# Mutations in a nanobody directed at a UPF0102 protein

A glutamate stands on a helix of the UPF0102 protein E6G45_07550, from Actinomycetota, with arginines on one side and leucine and alanine on the other. This helix, an adjoining loop and nearby strands formed the target site for a 113-residue nanobody (VHH). No binding measurements were used here: every structure and every effect was predicted.

Target sequence, possibly one domain of the protein: MSAKKKQPPGSPPSRASTRAIGSRAERRVLWHYRLRGYRILGANVWIGGYELDLVVRRGGTLVFCEVKAKGGRDRGDPLEMVSPEKQRRLRRAAEAWLAANLEHAGLDVRFDVLALREGRLERVPL

Starting nanobody: QVQLQESGGGLVQAGGSLRLSCAASGNILSSNFAGWYRQAPGKEREFVAAILSTGAPVYADSVKGRFTISRDNAKNTVYLQMNSLKPEDTAVYYCASILRGYWGQGTQVTVSS

Modelled complex:
């Protein structure tokens, strides 16, 4: 009697270099917030077909943070402005996250984009 | 200058109904994450209901089945239909464009027992 092997549930898309919590840029940004008293609510959260890099909170402020790394190696300046399409995707993901985490829905919401450039974290304008 | 303005509040007996409206002077409600919050005296502001950019509604447990949120994109207006009102629903109700950071001035809802 043979049983057909069950296919495992679908895995999230593999982007290990950008999804790992342990990337250099992500670890640096995570410490940036921890040292400033933020609580980490989520990291590399896949929701609504999009990934939120970090969700952090301090008091009445909720921050959705995107982490940019190694822009020089990608031939792009990591301080380059975030495209309108990326901004829309970020807002859609934040919306989906809040709908699933209603206890945080009444907070002041901020969007941060932080880039690691030559060993320093710099804020990218939105 | 973009502003949100709530209307439709007032005094109503327990078990009654009210319909709140929120109109925007700019395009910040149509196809946006918008919703309603409320604050009673001496309490923290709390979530009531929201409508996602997709049109899907989300409700706090305390209002599910009694309140209905809707949106008219042509009028850039969000509504909150409040049925079976209880004294515990007494509060100032605020409209918000949640991710855009716009808030209205609030409208008082008072439910007498």
């Amino acid at each position: 009697m043979s049983a057909k092997k069950k296919q495992p549930p679908g895995s999230p898309p593999s982007r290990a270099s950008t999804r790992a919590i342990g990337s250099r840029a992500e670890r640096r940004v995570l410490w940036h917030y921890r040292l400033r008293g933020y609580r980490i609510l989520g990291a590399n959260v896949w929701i609504g077909g999009y990934e939120l890099d970090l969700v952090v909170r301090r008091g009445g402020t909720l921050v959705f943070c995107e982490v940019k790394a190694k822009g020089g190696r990608d031939r792009g300046d990591p301080l380059e402005m975030v495209s309108p399409e990326k901004q829309r995707r970020l807002r859609r993901a934040a919306e989906a996250w809040l709908a699933a985490n209603l206890e945080h829905a009444g907070l002041d919401v901020r969007f941060d984009v932080l880039a690691l450039r030559e060993g320093r974290l710099e804020r990218v304008p939105l | 200058q973009v502003q949100l303005q709530e209307s439709g509040g007032g005094l109503v007996q327990a078990g009654g109904s009210l319909r709140l409206s929120c109109a925007a002077s700019g395009n910040i409600l149509s196809s946006n994450f918008a919703g309603w919050y409320r604050q009673a005296p001496g309490k923290e502001r709390e979530f009531v209901a929201a409508i996602l950019s997709t049109g899907a509604p989300v409700y706090a447990d305390s209002v599910k089945g009694r309140f209905t949120i809707s949106r008219d994109n042509a009028k850039n207006t969000v509504y909150l239909q409040m049925n079976s009102l209880k004294p515990e629903d007494t509060a100032v109700y605020y409209c918000a464009s949640i991710l855009r950071g716009y808030w209205g001035q609030g409208t008082q809802v008072t439910v007498s027992s």

Residues are numbered sequentially along each chain, without an antibody numbering scheme. At the start, the binder's Phe33, Leu52, Ser53 and Leu99 surrounded that glutamate, the target's Glu95, while the binder's Tyr37, Phe47 and Val58 met the target loop from Leu102 to Gly106. A script chose the binder mutations, and each mutant was built on and compared with the baseline, the best design up to that point.

## p.Pro57Leu

Pro57, in the binder's CDR2, had no steady contact with the target. Replacing it with leucine gave a predicted gain, and the mutant became the baseline. Leu57 made no steady contact either, but in CDR3, Ile98 now packed against target Val109 and Leu99 against target Leu98. The effect was presumably indirect, perhaps through removal of proline's backbone constraint.

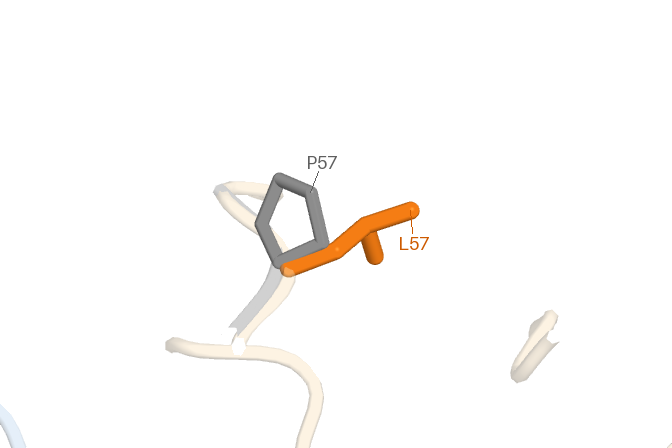
The p.Pro57Leu site, with no target residue near enough to draw; close-ups show old side chains in gray, new ones in orange and target residues in blue. Here and below, any dashes link polar atoms that lie close in one sampled model; only those that persist from model to model count as bonds in the text.

## p.Leu29Phe

The binder's Leu29, in CDR1, also lacked a steady target contact. With phenylalanine there, the mutant ranked far lower, and the complex could not be placed reliably. The contacts offer no explanation.

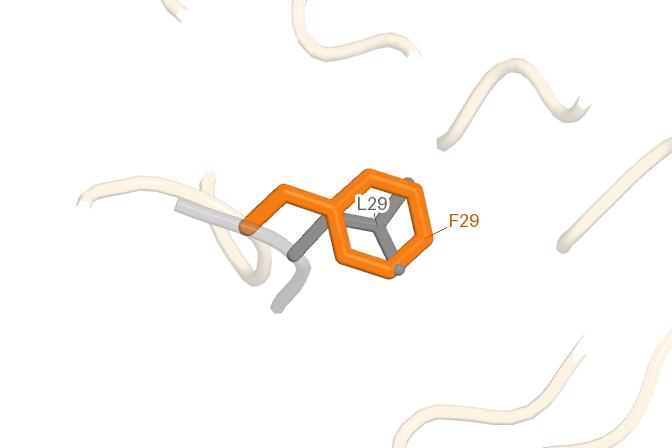
The p.Leu29Phe mutant overlaid on the earlier pose, with no target residue in drawing range.

## p.Phe33Tyr + p.Ile98Arg + p.Leu99Phe

In CDR1, binder Phe33 rested on target Glu95 and Leu98. In CDR3, Ile98 met target Val109, and Leu99 lay among target Arg91, Ala94, Glu95, Leu98 and Phe111. The combination came out far behind in the prediction, without a dependable binding arrangement. Added bulk and polarity may have disrupted this largely nonpolar patch, although the individual effects could not be separated.

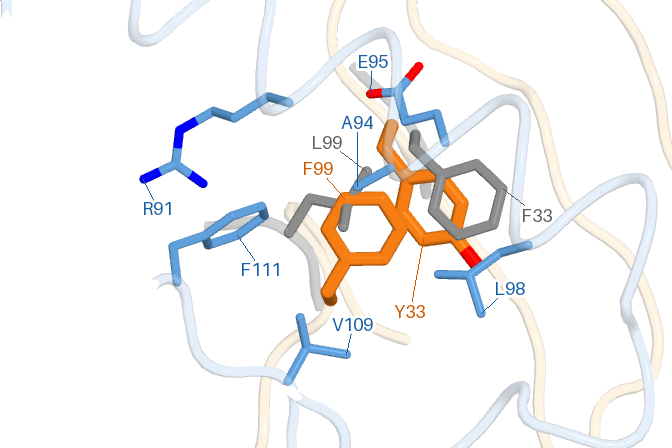
The p.Leu99Phe and p.Phe33Tyr sites, with target Arg91, Ala94, Glu95, Leu98, Val109 and Phe111.

## p.Leu29Phe + p.Phe33Ile + p.Arg100Leu

Binder Leu29 had no steady partner, Phe33 covered target Glu95 and Leu98, and Arg100, in CDR3, lay against the like-charged target Arg91. Changing all three produced a large predicted loss. Phe29 found no partner, Ile33 only grazed Glu95, and Leu100 only grazed Arg91; binder Phe47 also lost its packing against target Ala105. Poorer coverage of the helix may have contributed, but p.Leu29Phe had already been damaging alone.

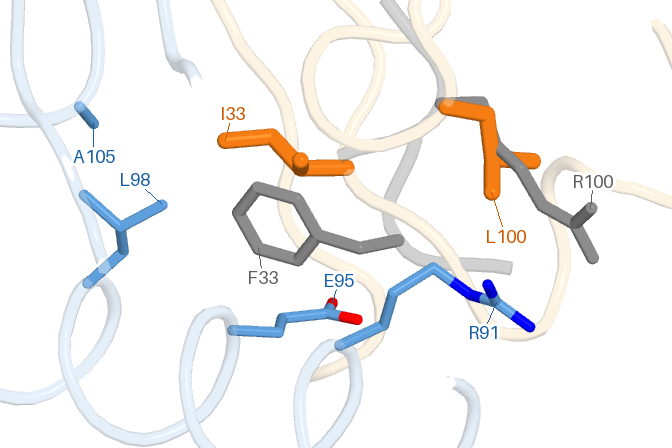
The p.Phe33Ile and p.Arg100Leu sites, with target Arg91, Glu95, Leu98 and Ala105.

## p.Ser53Gln + p.Val58Asn + p.Leu99Gln

In CDR2, binder Ser53 hydrogen-bonded to target Glu95 through its side chain and backbone, while Val58 brushed target Leu102. Binder Leu99 occupied the patch around target Ala94, Leu98 and Phe111. The mutant scored far below the baseline, and its placement on the target was uncertain. Burying polar amides against hydrocarbon is generally costly, making Gln99 a plausible but unproven cause.

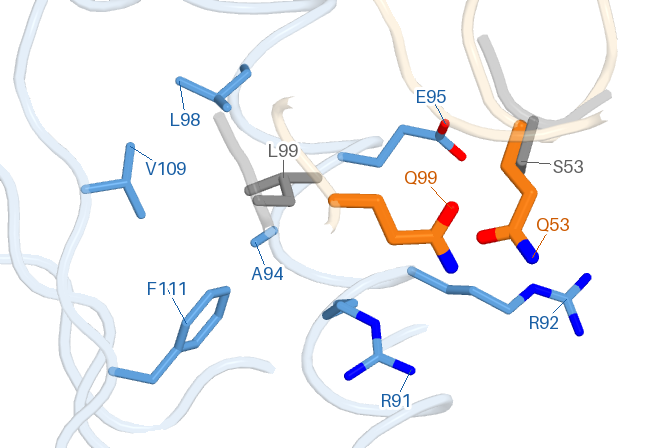
The p.Leu99Gln and p.Ser53Gln sites overlaid on the earlier pose, with target Arg91, Arg92, Ala94, Glu95, Leu98, Val109 and Phe111.

## p.Ser31Gly + p.Ala56Arg + p.Arg100Leu

Neither Ser31 in the binder's CDR1 nor Ala56 in its CDR2 engaged the target steadily, whereas Arg100 sat against target Arg91. This mutant ranked higher, and all three mutations were carried forward. Leu100 packed against Arg91, Arg56 lightly touched target Ala99, and Gly31 had no partner; binder Tyr37 lost its packing against target Ala105. Leucine can lie along an arginine's aliphatic stem without charge repulsion, which may explain the gain, though no mutant isolated that change.

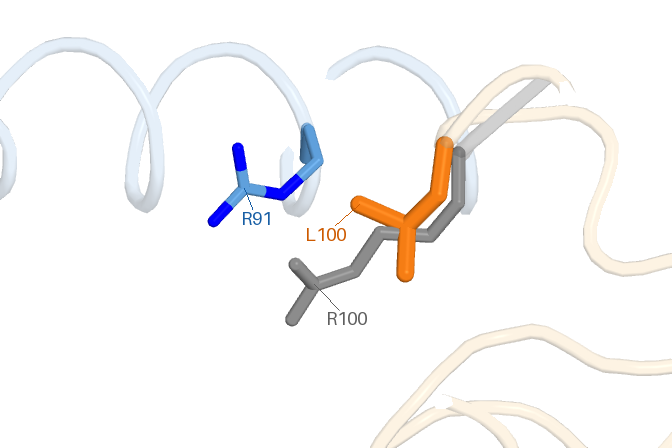
The p.Arg100Leu site beside target Arg91.

## p.Phe33Leu

The ring of binder Phe33 spanned target Glu95 and Leu98. Leucine in its place was expected to hurt severely. Leu33 reached only Glu95, and although binder Tyr37 regained target Ala105, CDR3 lost the packing of Ile98 on target Val109 and of Leu100 on target Arg91. A smaller side chain probably could not replace the ring's broad face, consistent with the weak contact made by Ile33.

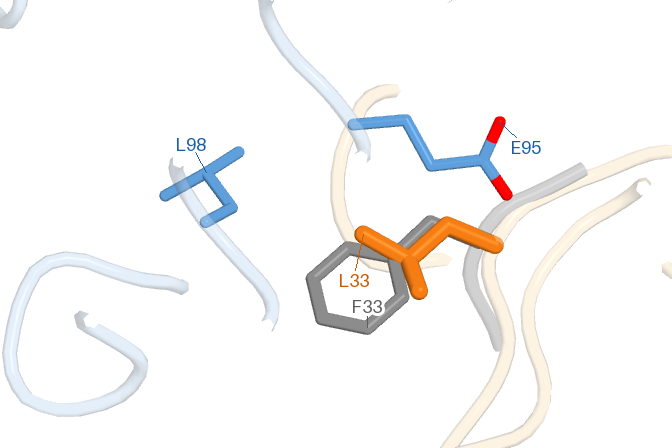
The p.Phe33Leu site with target Glu95 and Leu98, the old binder overlaid on the new pose.

## p.Val58Leu

Binder Val58 packed against Leu102 in the target loop. The leucine mutant ranked about level with the baseline and was not retained. Leu58 met target Ala99 instead, while binder Tyr37 gained target Ala105 and binder Leu99 lost target Ala94. One nonpolar contact seemed to substitute for another.

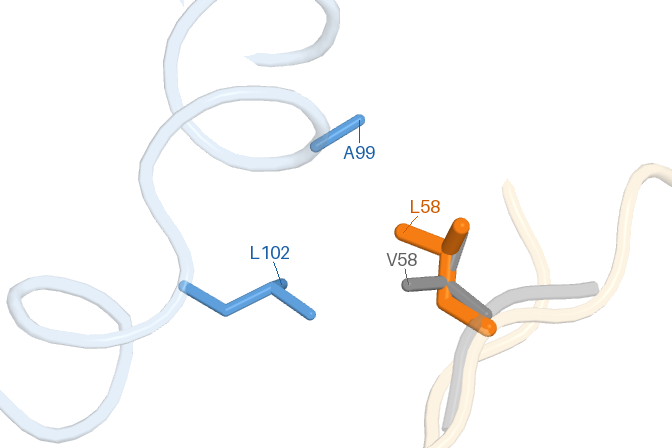
The p.Val58Leu site with target Ala99 and Leu102.

## p.Ile98Pro

Binder Ile98 leaned on Val109 in a target strand. Proline left the prediction essentially unchanged, so isoleucine stayed. Pro98 made only marginal contact with Val109, and binder Leu99 and Leu100 both lost their packing on target Arg91. New interactions may have compensated: binder Tyr37 packed against target Ala105, and binder Ser53 hydrogen-bonded to target Arg92.

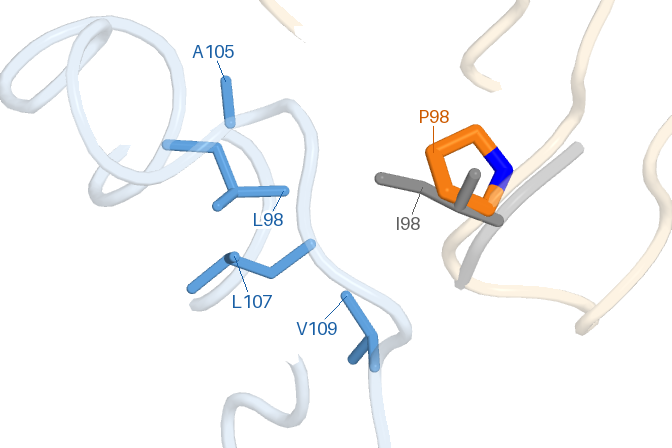
The p.Ile98Pro site with target Leu98, Ala105, Leu107 and Val109.

## p.Leu52Phe + p.Ser53Gly + p.Arg56Pro

In the binder's CDR2, Leu52 packed against target Glu95, Ser53 hydrogen-bonded to it, and Arg56 skimmed target Ala99. A large predicted loss followed their replacement. Phe52 touched Glu95 and Ala99, Gly53 kept only the backbone hydrogen bond, and Pro56 had no steady contact. Binder Phe33 also came away from target Leu98, suggesting a disturbed fit that could not be assigned to one mutation from this mutant alone.

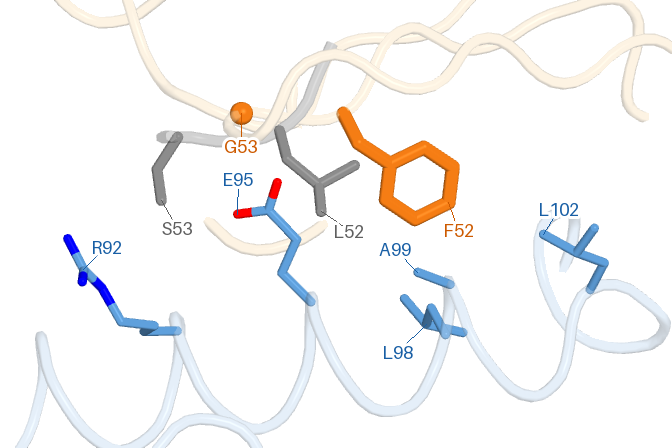
The p.Leu52Phe and p.Ser53Gly sites, with target Arg92, Glu95, Leu98, Ala99 and Leu102.

## p.Leu52Phe

Here binder Leu52, which lay against target Glu95, was changed alone. The mutant came out far behind in the prediction. Phe52 again reached Glu95 and target Ala99, binder Phe33 again lost target Leu98, and binder Leu99 lost target Ala94. The larger ring probably held its neighbours off the helix, and it was sufficient for a large loss without the other CDR2 mutations.

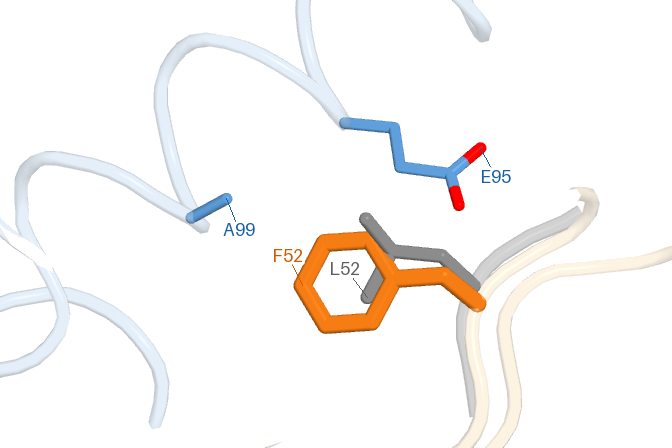
The p.Leu52Phe site with target Glu95 and Ala99.

## p.Ile98Arg

Binder Ile98 provided nonpolar contact with target Val109. With arginine substituted, the design scored far below the baseline. Arg98 hydrogen-bonded to the backbone of target Ala105 and Leu107, and binder Tyr37 gained packing on Ala105, but binder Leu99 lost target Val109 and Leu100 lost target Arg91. The new bonds apparently did not repay the cost of placing a long, charged group at a nonpolar patch.

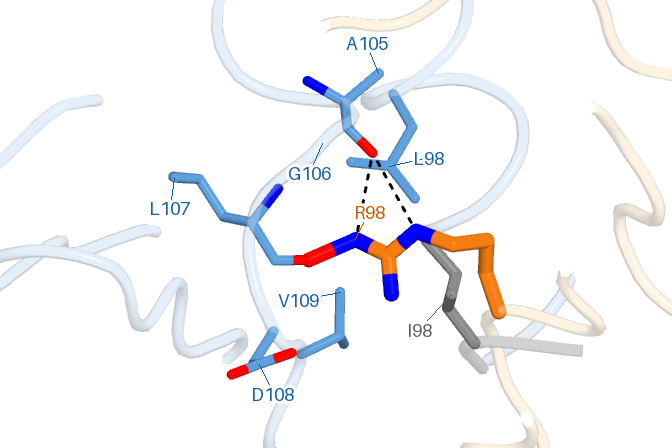
The p.Ile98Arg site with target Leu98, Ala105, Gly106, Leu107, Asp108 and Val109.

## p.Val58Arg

Binder Val58, the partner of target Leu102, was next changed to arginine. The mutant ranked lower. Arg58 still packed against Leu102 and binder Tyr37 gained target Ala105, while binder Leu99 lost target Ala94 and Leu100 lost target Arg91. Since leucine had been tolerated, an unpaired charge beside a hydrophobic residue was a likelier cause than enlargement alone.

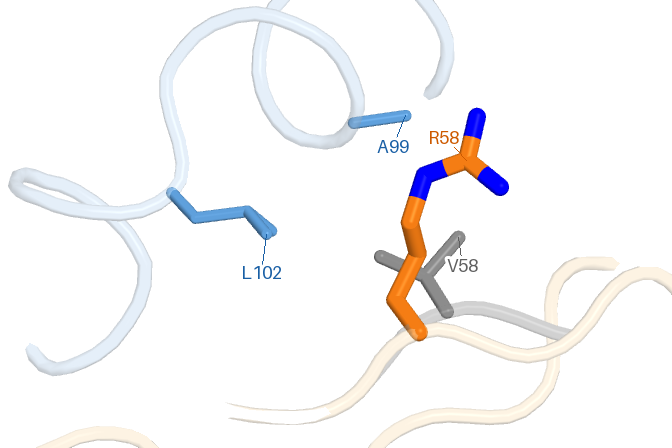
The p.Val58Arg site with target Ala99 and Leu102.

## p.Ser53Ile

Both the hydroxyl and the backbone of binder Ser53 hydrogen-bonded to target Glu95. The isoleucine mutant scored above the baseline and replaced it. Ile53 kept the backbone bond and packed against Glu95. In CDR1, the backbones of Asn32 and Phe33 now also bonded to Glu95, and Asn32 hydrogen-bonded to target Arg91. Isoleucine may have settled the glutamate against the CDR1 backbone, more than making up for the lost hydroxyl.

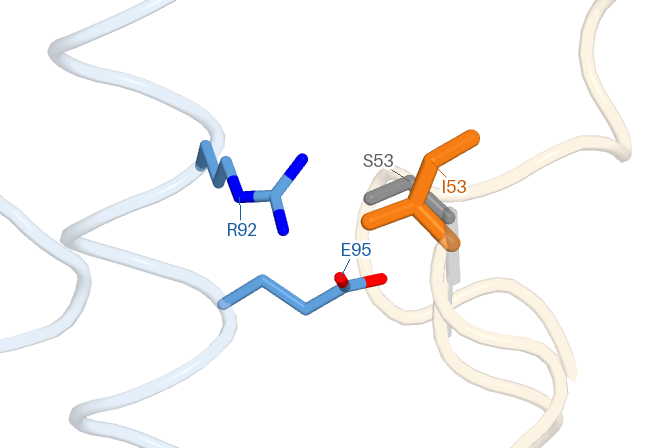
The p.Ser53Ile site with target Arg92 and Glu95.

## p.Phe33Leu

In the new baseline, binder Phe33 packed against target Glu95, Leu98, Ala99 and Ala105, and its backbone bonded to Glu95. Leucine brought a large predicted loss, and no reliable pose emerged. Taken with the earlier substitution, this suggested that the aromatic ring helped to seat the whole binder.

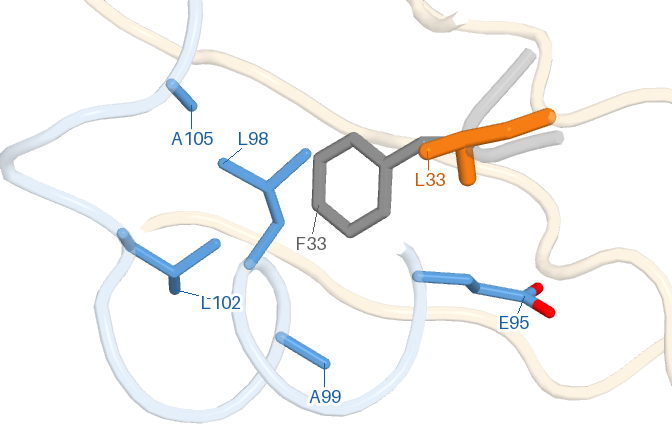
The p.Phe33Leu site with target Glu95, Leu98, Ala99, Leu102 and Ala105.

## p.Ile98Pro

Binder Ile98 now touched target Leu98 as well as Val109. In this background, proline was expected to hurt greatly. Pro98 only brushed Val109, and although binder Tyr37 gained target Ala105, the hydrogen bonds from binder Asn32 and Phe33 to the target helix disappeared. Proline had probably been neutral before because that baseline lacked this network; the Ile53 arrangement appeared to depend on support from Ile98.

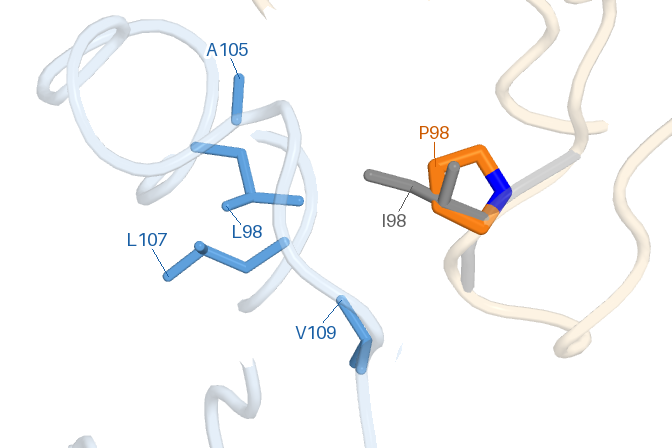
The p.Ile98Pro site with target Leu98, Ala105, Leu107 and Val109.

## p.Thr54Asp

Thr54, in the binder's CDR2, made glancing contact with target Arg92. Aspartate made no appreciable difference to the prediction and was not kept. Despite the opposite charges, Asp54 formed no steady contact, perhaps because both side chains remained in solvent.

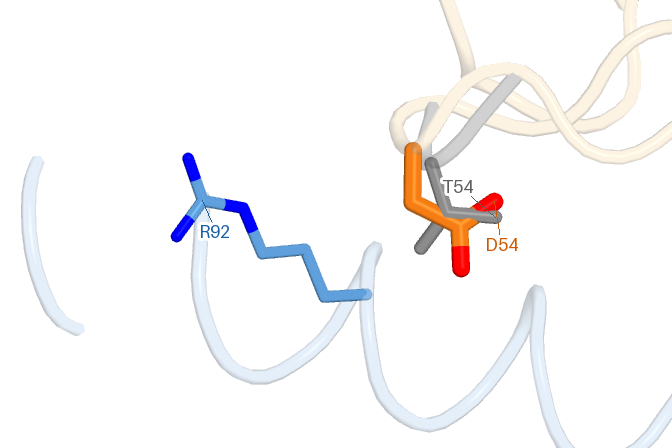
The p.Thr54Asp site beside target Arg92.

## The final design and the preferences of the site

The best design carried p.Ser31Gly + p.Ser53Ile + p.Ala56Arg + p.Pro57Leu + p.Arg100Leu. It ranked far higher than the starting nanobody, and its interface was predicted with confidence.

Final nanobody: QVQLQESGGGLVQAGGSLRLSCAASGNILSGNFAGWYRQAPGKEREFVAAILITGRLVYADSVKGRFTISRDNAKNTVYLQMNSLKPEDTAVYYCASILLGYWGQGTQVTVSS

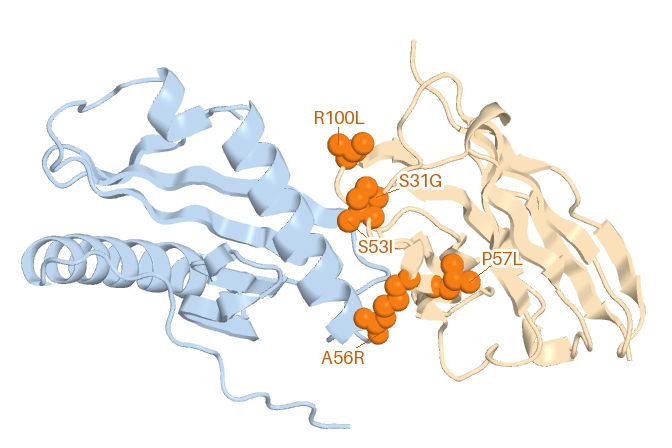
The final complex, with the target in pale blue, the binder in pale orange and side chains that differ from the start as orange spheres.

The predictions favored a binder that enclosed target Glu95, offering backbone hydrogen bonds from positions 32, 33 and 53 and nonpolar packing from Phe33, Leu52, Ile53 and Leu99. Binder position 33 was best served by phenylalanine, and position 52 by leucine rather than a larger ring. In CDR3, Ile98 and Leu99 covered the hydrophobic surface around target Ala94, Leu98, Val109 and Phe111, although Leu99 was never varied alone. Beside target Arg91, the favored design placed an uncharged Leu100 and a hydrogen-bonding Asn32.

At the edge, binder position 58 suited valine or leucine. The unmutated framework completed the modelled interface: Tyr37 and Phe47 lay against the target loop, Glu44 formed a salt bridge with target Arg57, and Arg45 paired with target Asp108 and bonded to the backbone of target Gly106.

The predictions argued against leucine at binder position 33, phenylalanine at 29 or 52, arginine at 58 or 98, and proline at 98 once the hydrogen bonds around target Glu95 had formed. Overall, they favored closely fitting nonpolar side chains around that glutamate, with its charge answered by the binder's backbone.